# An antibody Fv against a CENP-V/GFA domain-containing protein

The starting design is an antibody Fv set against a CENP-V/GFA domain-containing protein from Alphaproteobacteria.

Target: MPKFSGSCLCGKIKLRGNGNINVSPNCHCADCRRATGAVYATMLFITEDQVEIEGTPSTFHHKSDRGSDMEKCFCSNCGSQVFGRNSSRPGILSLRAGIIDQTELINPTVNVFLSSKVTSTPINNQLPAYDKMPN

Starting design: VH: EVQLVESGGGLVQPGGSLRLSCATSGYLPSILRMHWVRQAPGKGLEWVASIRVESGETNYNQRFKGRFTISLDKSKRTAYLQMNSLRAEDTAVYYCASTQRLNKHYWGQGTLVTVSS VL: DIQMTQSPSSLSASVGDRVTITCRASQSASYFFINFLHWYQQKPGKAPKVLISYVDDLQSGVPSRFSGSGSGTDFTLTISSLQPEDFATYYCQHRNVASRTFGQGTKVEIK

This is the structural model for those sequences.
């Protein structure tokens, strides 16, 4: 059973996890690109009971394309995005893969929102692929 | 070591009321939810109610909505189950349980509630 | 509400046997690829304890002879080599933020 840890750039927000990570999307949607400043976002999905967060993230609230309530949680000191929430997936956190210390646990399982993919972004074509979010 | 200790069980007549208590030694900020789960003699487990520690949000098994109320007193580190309009089929051992962060789960020893004339 | 049905309701087995218990959900227990299916063990006179969370994540201290698998509506608990301390009743459970539903239980008895 893997255990993992992570932090924002400045270390004021820390995360510990105790659970298996079986779901890791690469999300190519425009909201993920704008929120991260990267051409896509890699996330690790985990439930809130499997993680503990030290420090107090700031939250940006917005609506998804499907109208769900979204939260983008970040460090107000250094700007690092650390996780997100989606009201259509209650209790699931989308951890930003780049904050995780055990990089061997970062193994994307699916590409989503490929209809919004930046043309020049290479992808692993062997992963399941969806033009939007699968149901 | 986290401990959960239930109390308040006993014999009560049909139509009566009873309040169960569950005291926890756990660190409340680490506890996501407190739960009540019951088990009738010789039967399986049945979830009754849960309360989210941070927000106070409650959720109920539909079978008990309106008769049973979960609450939490943070200053006493104690969750409660108020049971009203009790019926013979409510006879069971009532367990308190907690879901803590980092995939930790704890259970009390249970308290017996007997509903009979 | 999701209903959880276990099979078999009881079984008799010998120490060393491989035991499988199945759990079927009346509708998918998956939300966005995460399966909210958990396994509990209860010994006579004792409170239940969680064995496995989220299909396959063993709780701390649970022996590796226990394993879980499945997705969607069909899930399995396996004990690869039954030990004397494993004679107990096993429950599957679906959880989400609003509800928790146990299966009816499977009693594992010594033959």
């Amino acid at each position: 059973m893997p255990k993992f840890s992570g932090s924002c750039l400045c270390g004021k927000i820390k995360l510990r996890g105790n659970g298996n990570i079986n779901v890791s999307p690469n999300c190519h949607c425009a909201d993920c690109r704008r929120a991260t400043g990267a051409v896509y976002a890699t996330m690790l999905f985990i439930t809130e009971d499997q993680v503990e967060i030290e420090g107090t993230p700031s939250t940006f609230h917005h609506k998804s394309d499907r109208g769900s309530d979204m939260e983008k949680c970040f460090c107000s000191n250094c700007g690092s995005q650390v996780f997100g929430r989606n009201s259509s997936r209650p209790g699931i956190l989308s951890l930003r893969a780049g904050i995780i210390d055990q990089t061997e646990l970062i193994n994307p399982t699916v590409n989503v929102f490929l209809s919004s993919k930046v043309t020049s972004t290479p992808i692993n074509n062997q992963l399941p692929a969806y033009d939007k979010m699968p149901n | 070591e986290v401990q959960l200790v239930e109390s308040g069980g006993g014999l009560v007549q049909p139509g009566g009321s009873l309040r169960l208590s569950c005291a926890t030694s756990g660190y409340l900020p680490s506890i996501l939810r407190m739960h009540w789960v019951r088990q009738a003699p010789g039967k399986g487990l049945e979830w009754v109610a849960s309360i989210r520690v941070e927000s106070g949000e409650t959720n109920y098994n539909q079978r008990f909505k309106g008769r049973f109320t979960i609450s939490l007193d943070k200053s006493k580190r104690t969750a409660y189950l108020q049971m009203n309009s009790l019926r013979a089929e409510d006879t069971a051992v009532y367990y308190c349980a907690s879901t803590q962060r980092l995939n930790k789960h704890y259970w009390g020893q249970g308290t017996l509630v007997t509903v009979s004339s | 509400d999701i209903q959880m049905t276990q099979s078999p309701s009881s079984l008799s087995a010998s120490v060393g046997d491989r035991v499988t218990i199945t759990c079927r959900a009346s509708q998918s227990a998956s939300y966005f690829f995460i399966n909210f299916l958990h396994w509990y063990q209860q010994k006579p006179g004792k409170a239940p304890k969680v064995l496995i969370s989220y299909v396959d994540d063993l709780q701390s201290g649970v022996p590796s002879r226990f394993s879980g698998s499945g997705s969607g509506t069909d899930f399995t608990l396996t004990i690869s080599s039954l030990q004397p301390e494993d004679f107990a009743t096993y429950y599957c459970q679906h959880r989400n933020v609003a509800s928790r539903t146990f299966g009816q239980g499977t009693k594992v008895e010594i033959k």

Binder residues carry H: for the heavy chain or L: for the light chain, and target residues have no prefix. Numbering is sequential along each chain shown.

The heavy chain faces an acidic helix. H:L32 rests against E48 and D49, while H:R33 and H:R52 form salt bridges with E48. In CDR-H3, H:L102 lies across strand residues R16, G17, N18, V51 and E52, and the backbones of H:L102 and H:N103 hydrogen-bond to that of D49. From the light chain, L:Y54 hydrogen-bonds to T47 and D49, and CDR-L1 covers a largely nonpolar surface around V23, I92 and P134.

Structures and binding changes alike come from a prediction model's assessment of each variant, not from measurement. Each mutant is built on, and compared with, the best design so far, called the baseline.

## The acidic helix and neighboring strands

The first mutant, H:R52N with H:N103Q, is predicted to leave binding about the same. The short asparagine gives up the salt bridge to E48. The longer glutamine keeps the backbone bond to D49, lies against M1, D49 and Q50, and adds a hydrogen bond to the N18 backbone. A gain may be offsetting a loss, and neither change is kept.

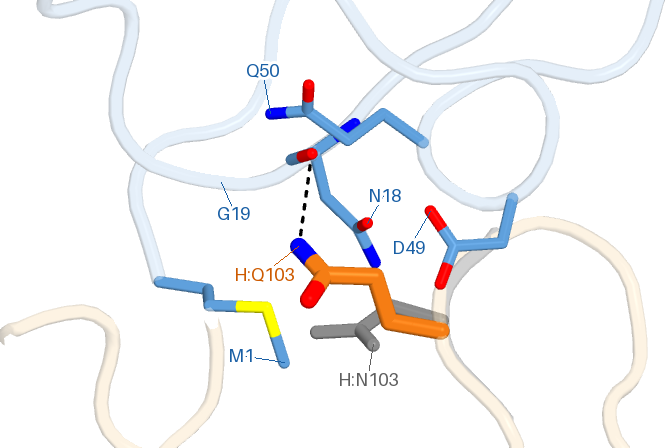
H:N103Q beside M1, N18, D49 and Q50, with the old side chain in gray, the new one in orange and target residues in blue. Throughout, dashed lines are the polar contacts of just the one model drawn; only those that persist from model to model count as bonds in the text.

Combining H:L102E with L:Y54F is predicted to weaken binding greatly. The model cannot place this mutant reliably, so only the old contacts offer clues. Glutamate would bring a negative charge close to E52 and D49, and phenylalanine lacks the hydroxyl that lets tyrosine hydrogen-bond to T47 and D49. Either could be responsible.

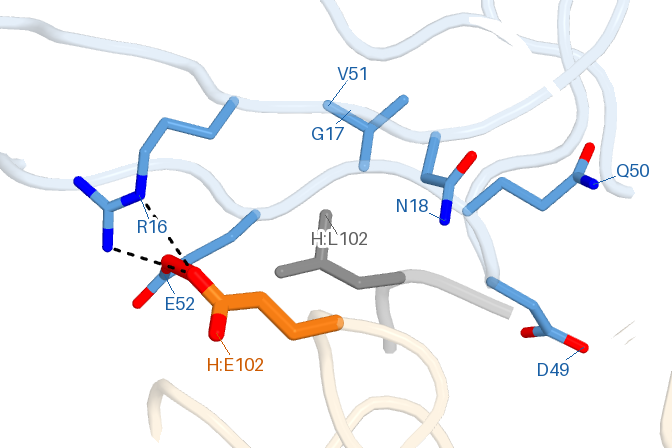
H:L102E with R16, G17, N18, D49, V51 and E52.

A mutant carrying H:R52W, L:I34S, L:R95F and L:V97I is also predicted to bind far more weakly. Its position on the target is again uncertain. Tryptophan cannot replace the salt bridge to E48, and serine offers little of the nonpolar surface that L:I34 presents to T47 and I92. Their effects cannot be separated from those of the CDR-L3 changes near D49 and P90.

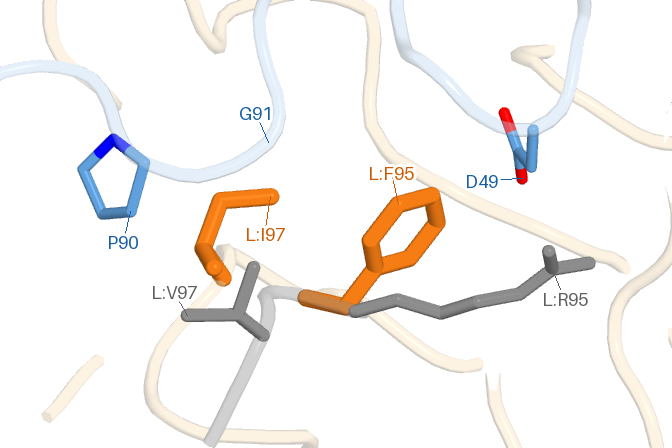
L:V97I and L:R95F with D49, P90 and G91.

Together, H:L102T, L:Y54L, L:D56S and L:V97L are predicted to weaken binding sharply. The Fv sits differently, with H:T102 only grazing E48 and G91, and L:L97 brushing S88. The hydrogen bonds from L:Y54 to T47 and D49, and from L:D56 to N20, are gone. Removing so many anchors at once probably leaves too little to hold the original orientation.

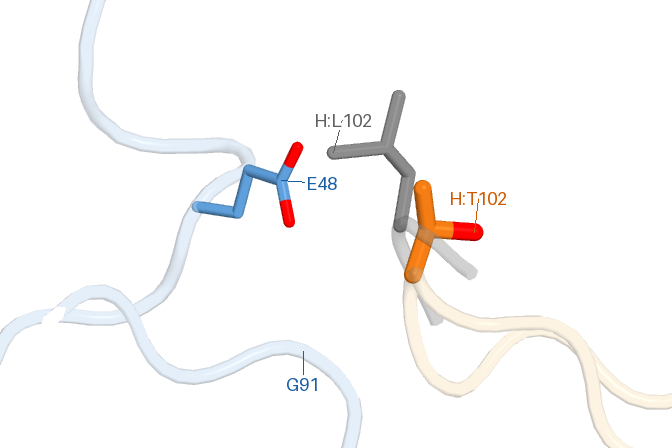
H:L102T near E48 and G91, with the earlier binder overlaid on the mutant's pose.

H:R33N with L:Y54T is predicted to weaken binding. Asparagine drops the salt bridge to E48, while threonine hardly reaches T47 and loses D49 and Q50. Threonine still has a hydroxyl, but it probably needs the length of a tyrosine ring to deliver it to the target.

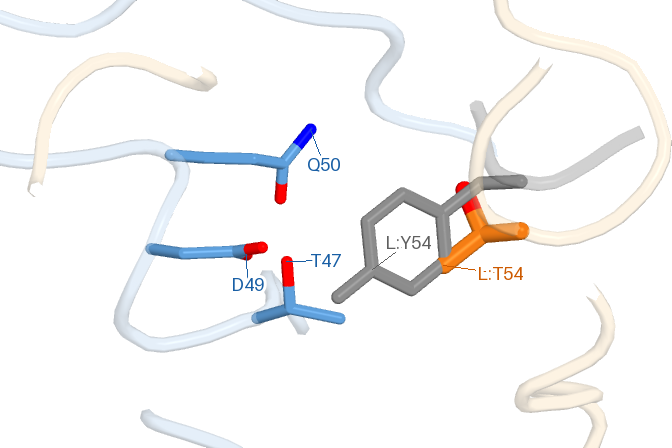
L:Y54T with T47, D49 and Q50.

For H:L32V with H:L102F, the prediction is much weaker binding. Both changes stay hydrophobic but alter shape. The shorter valine retains only a faint contact with E48. Phenylalanine extends to P2 but loses V51, E52 and the backbone hydrogen bond to N18, and neighboring H:R101 also leaves E52. Hydrophobicity alone seems insufficient at one or both sites.

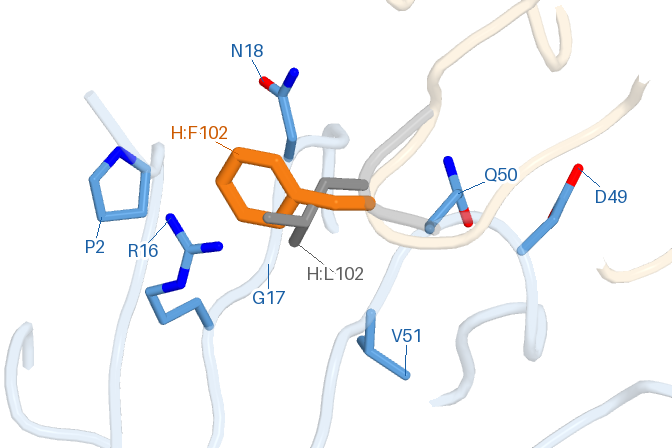
H:L102F among P2, R16, G17, N18, D49 and V51.

The set H:L32H, H:R101K, H:L102T and L:D56T is predicted to weaken binding severely. No reliable placement emerges, so the new contacts are unknown. Trading the leucines on the helix and strands for more polar residues is a plausible cause, though no single change is isolated.

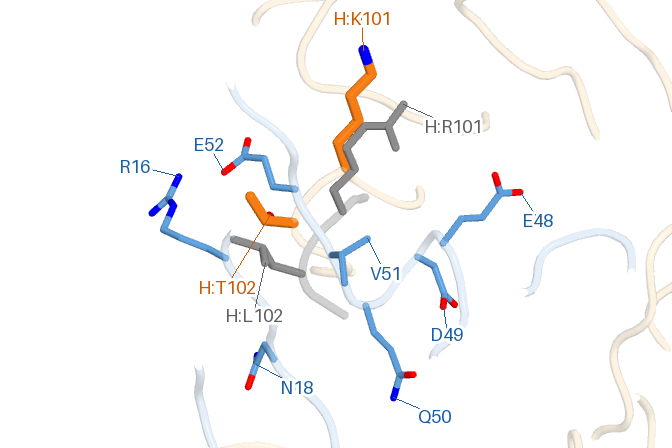
H:L102T and H:R101K near R16, N18, D49 and E52, with the mutant overlaid on the baseline's pose.

With H:L102Y and L:I34L, predicted binding is essentially unchanged. Tyrosine reaches P2 as phenylalanine does, but preserves the E52 contact and the backbone bond to N18, which may be why it is tolerated. L:L34 stays on I92 and exchanges T47 for V23, while H:N103 gains a bond to the N18 backbone. Such gains could also mask a cost. The starting design remains the baseline.

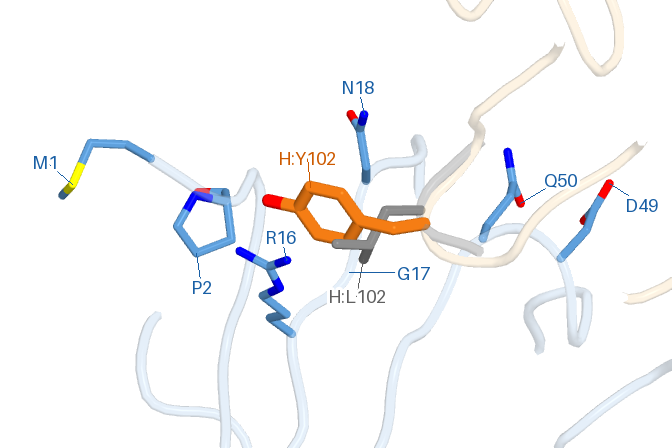
H:L102Y among M1, P2, R16, G17, N18 and D49.

## Around E48 and D49

Pairing H:L32S with L:S60K is predicted to weaken binding. Serine hydrogen-bonds to D49 but no longer covers E48 and D49 as leucine does, and the H:R33 salt bridge disappears. The new lysine only skims M1. Even on this acidic helix, a close nonpolar fit appears to be worth more than an added hydrogen bond.

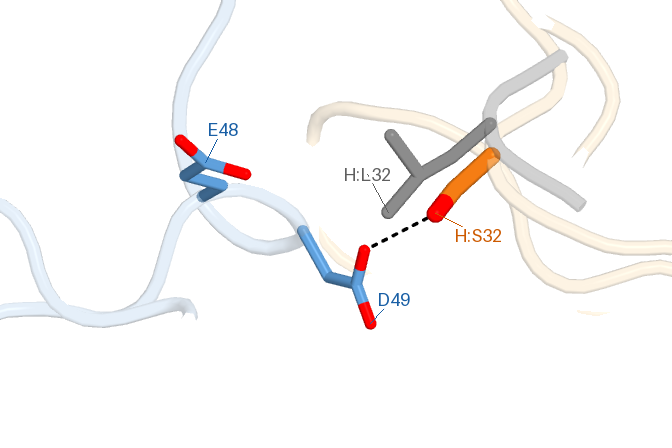
H:L32S beside E48 and D49.

H:R52S with L:Q59N likewise gives weaker predicted binding. Serine does not reach E48, and H:R33 loses its bridge too, leaving E48 without either arginine. Neither L:Q59 nor its replacement has a lasting contact with the target, so the lost charge pairing is the likelier cause. In the earlier H:R52N mutant, the H:R33 bridge survives.

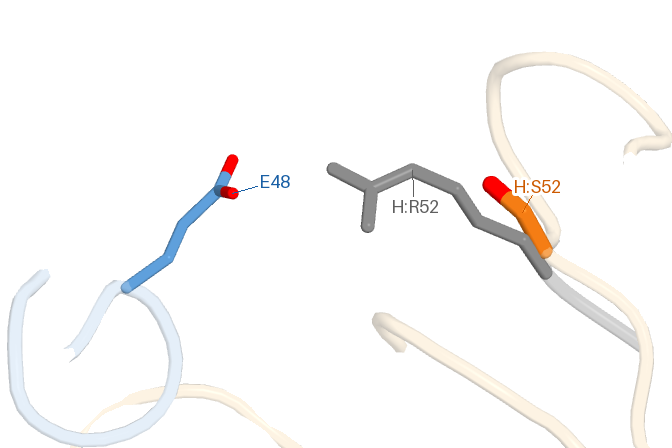
H:R52S beside E48.

Introducing H:Q100N and H:L102F is predicted to weaken binding greatly. H:N100 stays at the fringe of D49, like the glutamine it replaces. Phenylalanine keeps the backbone bonds to N18 and D49 this time, but again loses V51 and E52, and the H:R33 bridge breaks. Both phenylalanine mutants lack the E52 contact that leucine and tyrosine share, which suggests that it matters.

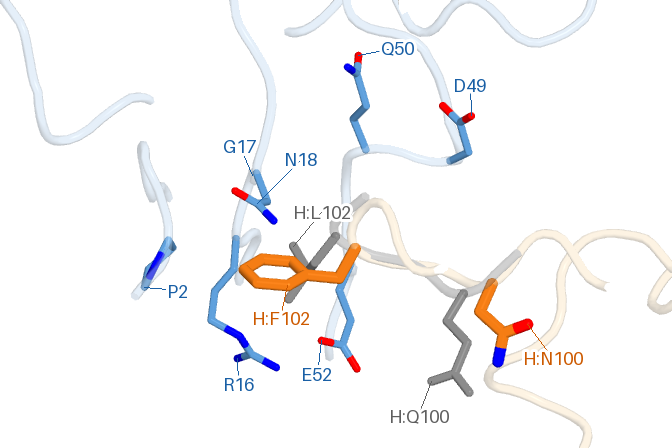
H:L102F and H:Q100N with P2, R16, N18, D49 and E52.

H:R101K with H:H105Y is predicted to strengthen binding, and this mutant becomes the baseline. Lysine takes over arginine's place against E52. Histidine is only marginally in contact with D49, whereas the longer tyrosine hydrogen-bonds to it, a likely source of the gain. H:N103 also picks up M1 and the N18 backbone. The H:R33 bridge is lost, so it seems dispensable while H:R52 still pairs with E48.

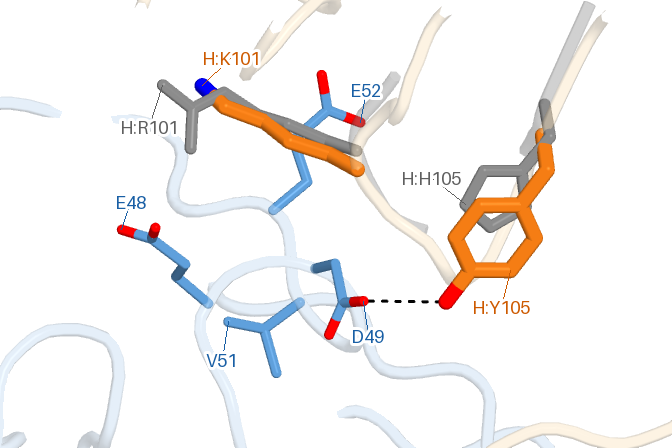
H:R101K and H:H105Y with E48, D49, V51 and E52.

## The nonpolar patch under CDR-L1

The combination of H:M34L, L:F32A, L:F33W and L:A98Y is predicted to strengthen binding, and all of it carries forward. In the baseline, L:F32 meets F45, R89, I92 and M133, of which alanine keeps F45 and R89. Next door, tryptophan takes up M133, leaves Y130, and retains V23, F45, V110, V112 and P134. The smaller neighbor may make room for the larger ring. L:Y98 gains a contact with P90, L:Y31 hydrogen-bonds to the P90 backbone, and the H:R33 bridge returns. H:L34 has no lasting target contact.

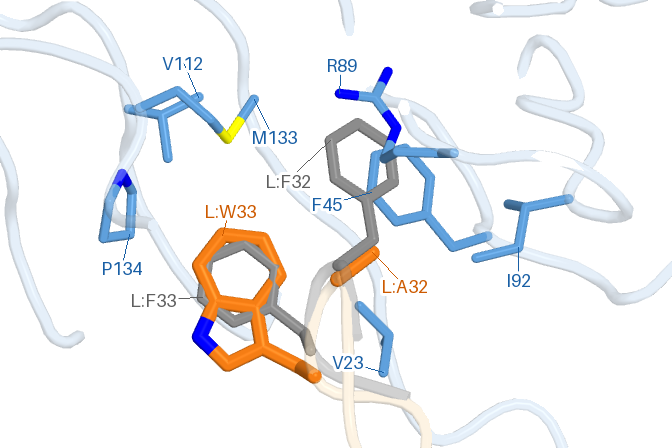
L:F33W and L:F32A with V23, F45, R89, I92, M133 and P134.

Making L:A32M, L:W33L, L:D56N and L:L58Y is predicted to weaken binding. Leucine gains a backbone bond to N22 but keeps only V23 from the broad patch under tryptophan. Methionine's added contact with I92 apparently does not compensate. L:N56 still bonds to N20 and L:Y58 remains peripheral, while across the interface H:L102 loses its hold on N18.

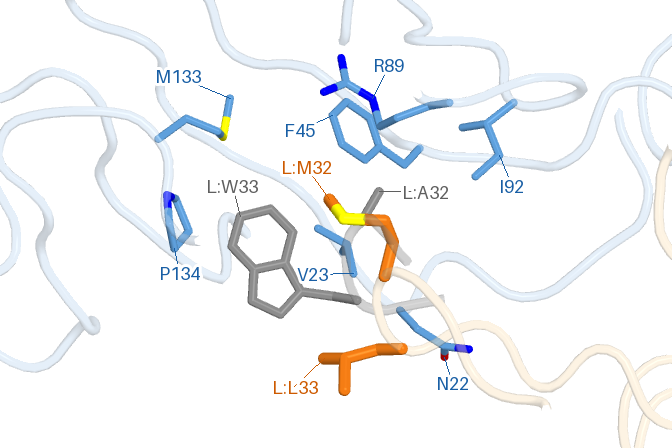
L:W33L and L:A32M with N22, V23, F45, R89, I92 and M133.

Much weaker binding is predicted for L:I34T with L:F36Y. Isoleucine fits against F45, T47 and I92 in the baseline, whereas threonine only grazes T47 and I92. L:Y36 keeps T47 but loses I92, and L:Y31 loses both I92 and its bond to P90. Each change brings a hydroxyl toward a mostly nonpolar cluster, probably loosening the fit around I92.

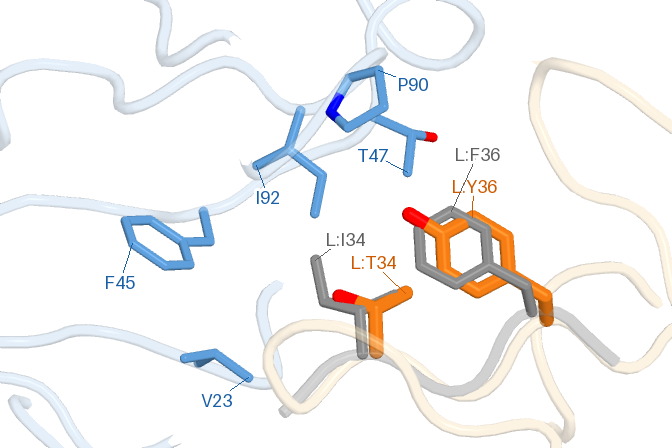
L:I34T and L:F36Y with V23, F45, T47, P90 and I92.

## CDR-H1 and the light-chain loops

H:R33Y with L:D57N is predicted to strengthen binding, and both changes enter the baseline. Tyrosine gives up the E48 salt bridge and finds no stable contact in return. L:N57 keeps the aspartate's contacts with M1, G19 and N20, including the bond to the N20 backbone, and adds a further hydrogen bond to N20. An amide can donate as well as accept hydrogen bonds, which may explain the gain, though the changes are not tested apart.

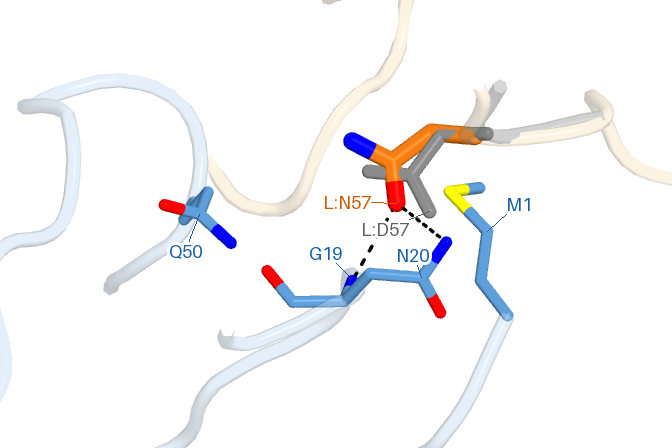
L:D57N with M1, G19, N20 and Q50.

H:L32A with L:A32V is predicted to weaken binding sharply. Alanine leaves E48 and scarcely reaches D49. Hydrogen bonds also vanish from H:Y105 to D49, H:N103 to N18 and L:Y31 to P90, although L:Y31 finds the S88 backbone and valine adds I92. Losing the leucine is the likelier cause, since every mutant that replaces it fares worse, but valine may also disturb CDR-L1.

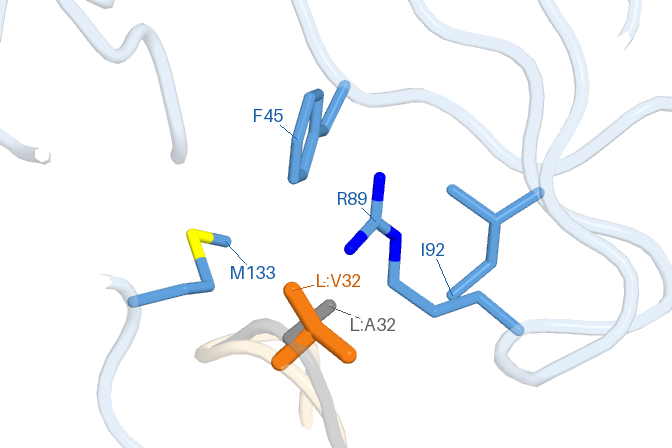
L:A32V with F45, R89, I92 and M133.

## The whole interface

The best design overall carries H:R33Y, H:M34L, H:R101K, H:H105Y, L:F32A, L:F33W, L:D57N and L:A98Y. It is predicted to bind far more strongly than the starting design, and its interface is modelled with confidence.

Final design: VH: EVQLVESGGGLVQPGGSLRLSCATSGYLPSILYLHWVRQAPGKGLEWVASIRVESGETNYNQRFKGRFTISLDKSKRTAYLQMNSLRAEDTAVYYCASTQKLNKYYWGQGTLVTVSS VL: DIQMTQSPSSLSASVGDRVTITCRASQSASYAWINFLHWYQQKPGKAPKVLISYVDNLQSGVPSRFSGSGSGTDFTLTISSLQPEDFATYYCQHRNVYSRTFGQGTKVEIK

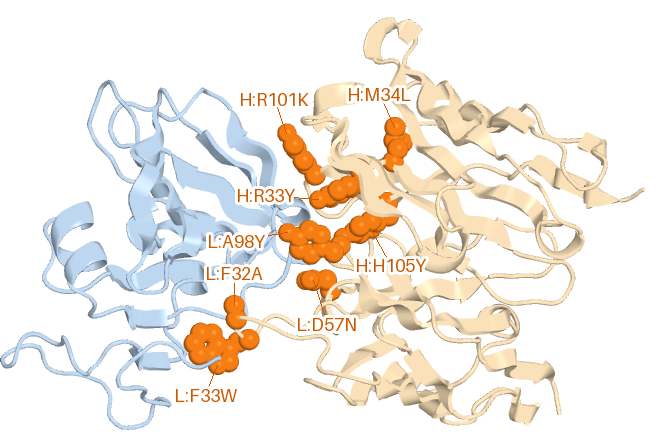
The final complex, with the target in pale blue, the binder in pale orange and side chains that differ from the start as orange spheres.

On the acidic helix, the predictions favor the close fit of H:L32 and tyrosines long enough to hydrogen-bond to D49, namely L:Y54 and H:Y105. E48 appears to want a positive partner, and H:R52 suffices despite lying near the like-charged R85. On the strands, H:L102 is favored for covering R16 through N18 together with V51 and E52, while the CDR-H3 backbone bonds to N18 and D49. Tyrosine is tolerated there alongside L:I34L.

On the nonpolar patch, the predictions favor the large ring of L:W33 beside a small L:A32, hydrophobic L:I34 and L:F36 against I92, and an aromatic L:Y98 on P90. The loop around N20 suits short hydrogen-bonding side chains such as L:D56 and L:N57.

Because changes always come in groups, these preferences are inferences. The predictions argue against shrinking H:L32, replacing L:Y54 or L:W33, substituting glutamate, threonine or phenylalanine for H:L102, adding hydroxyls around I92, and leaving E48 without a salt bridge.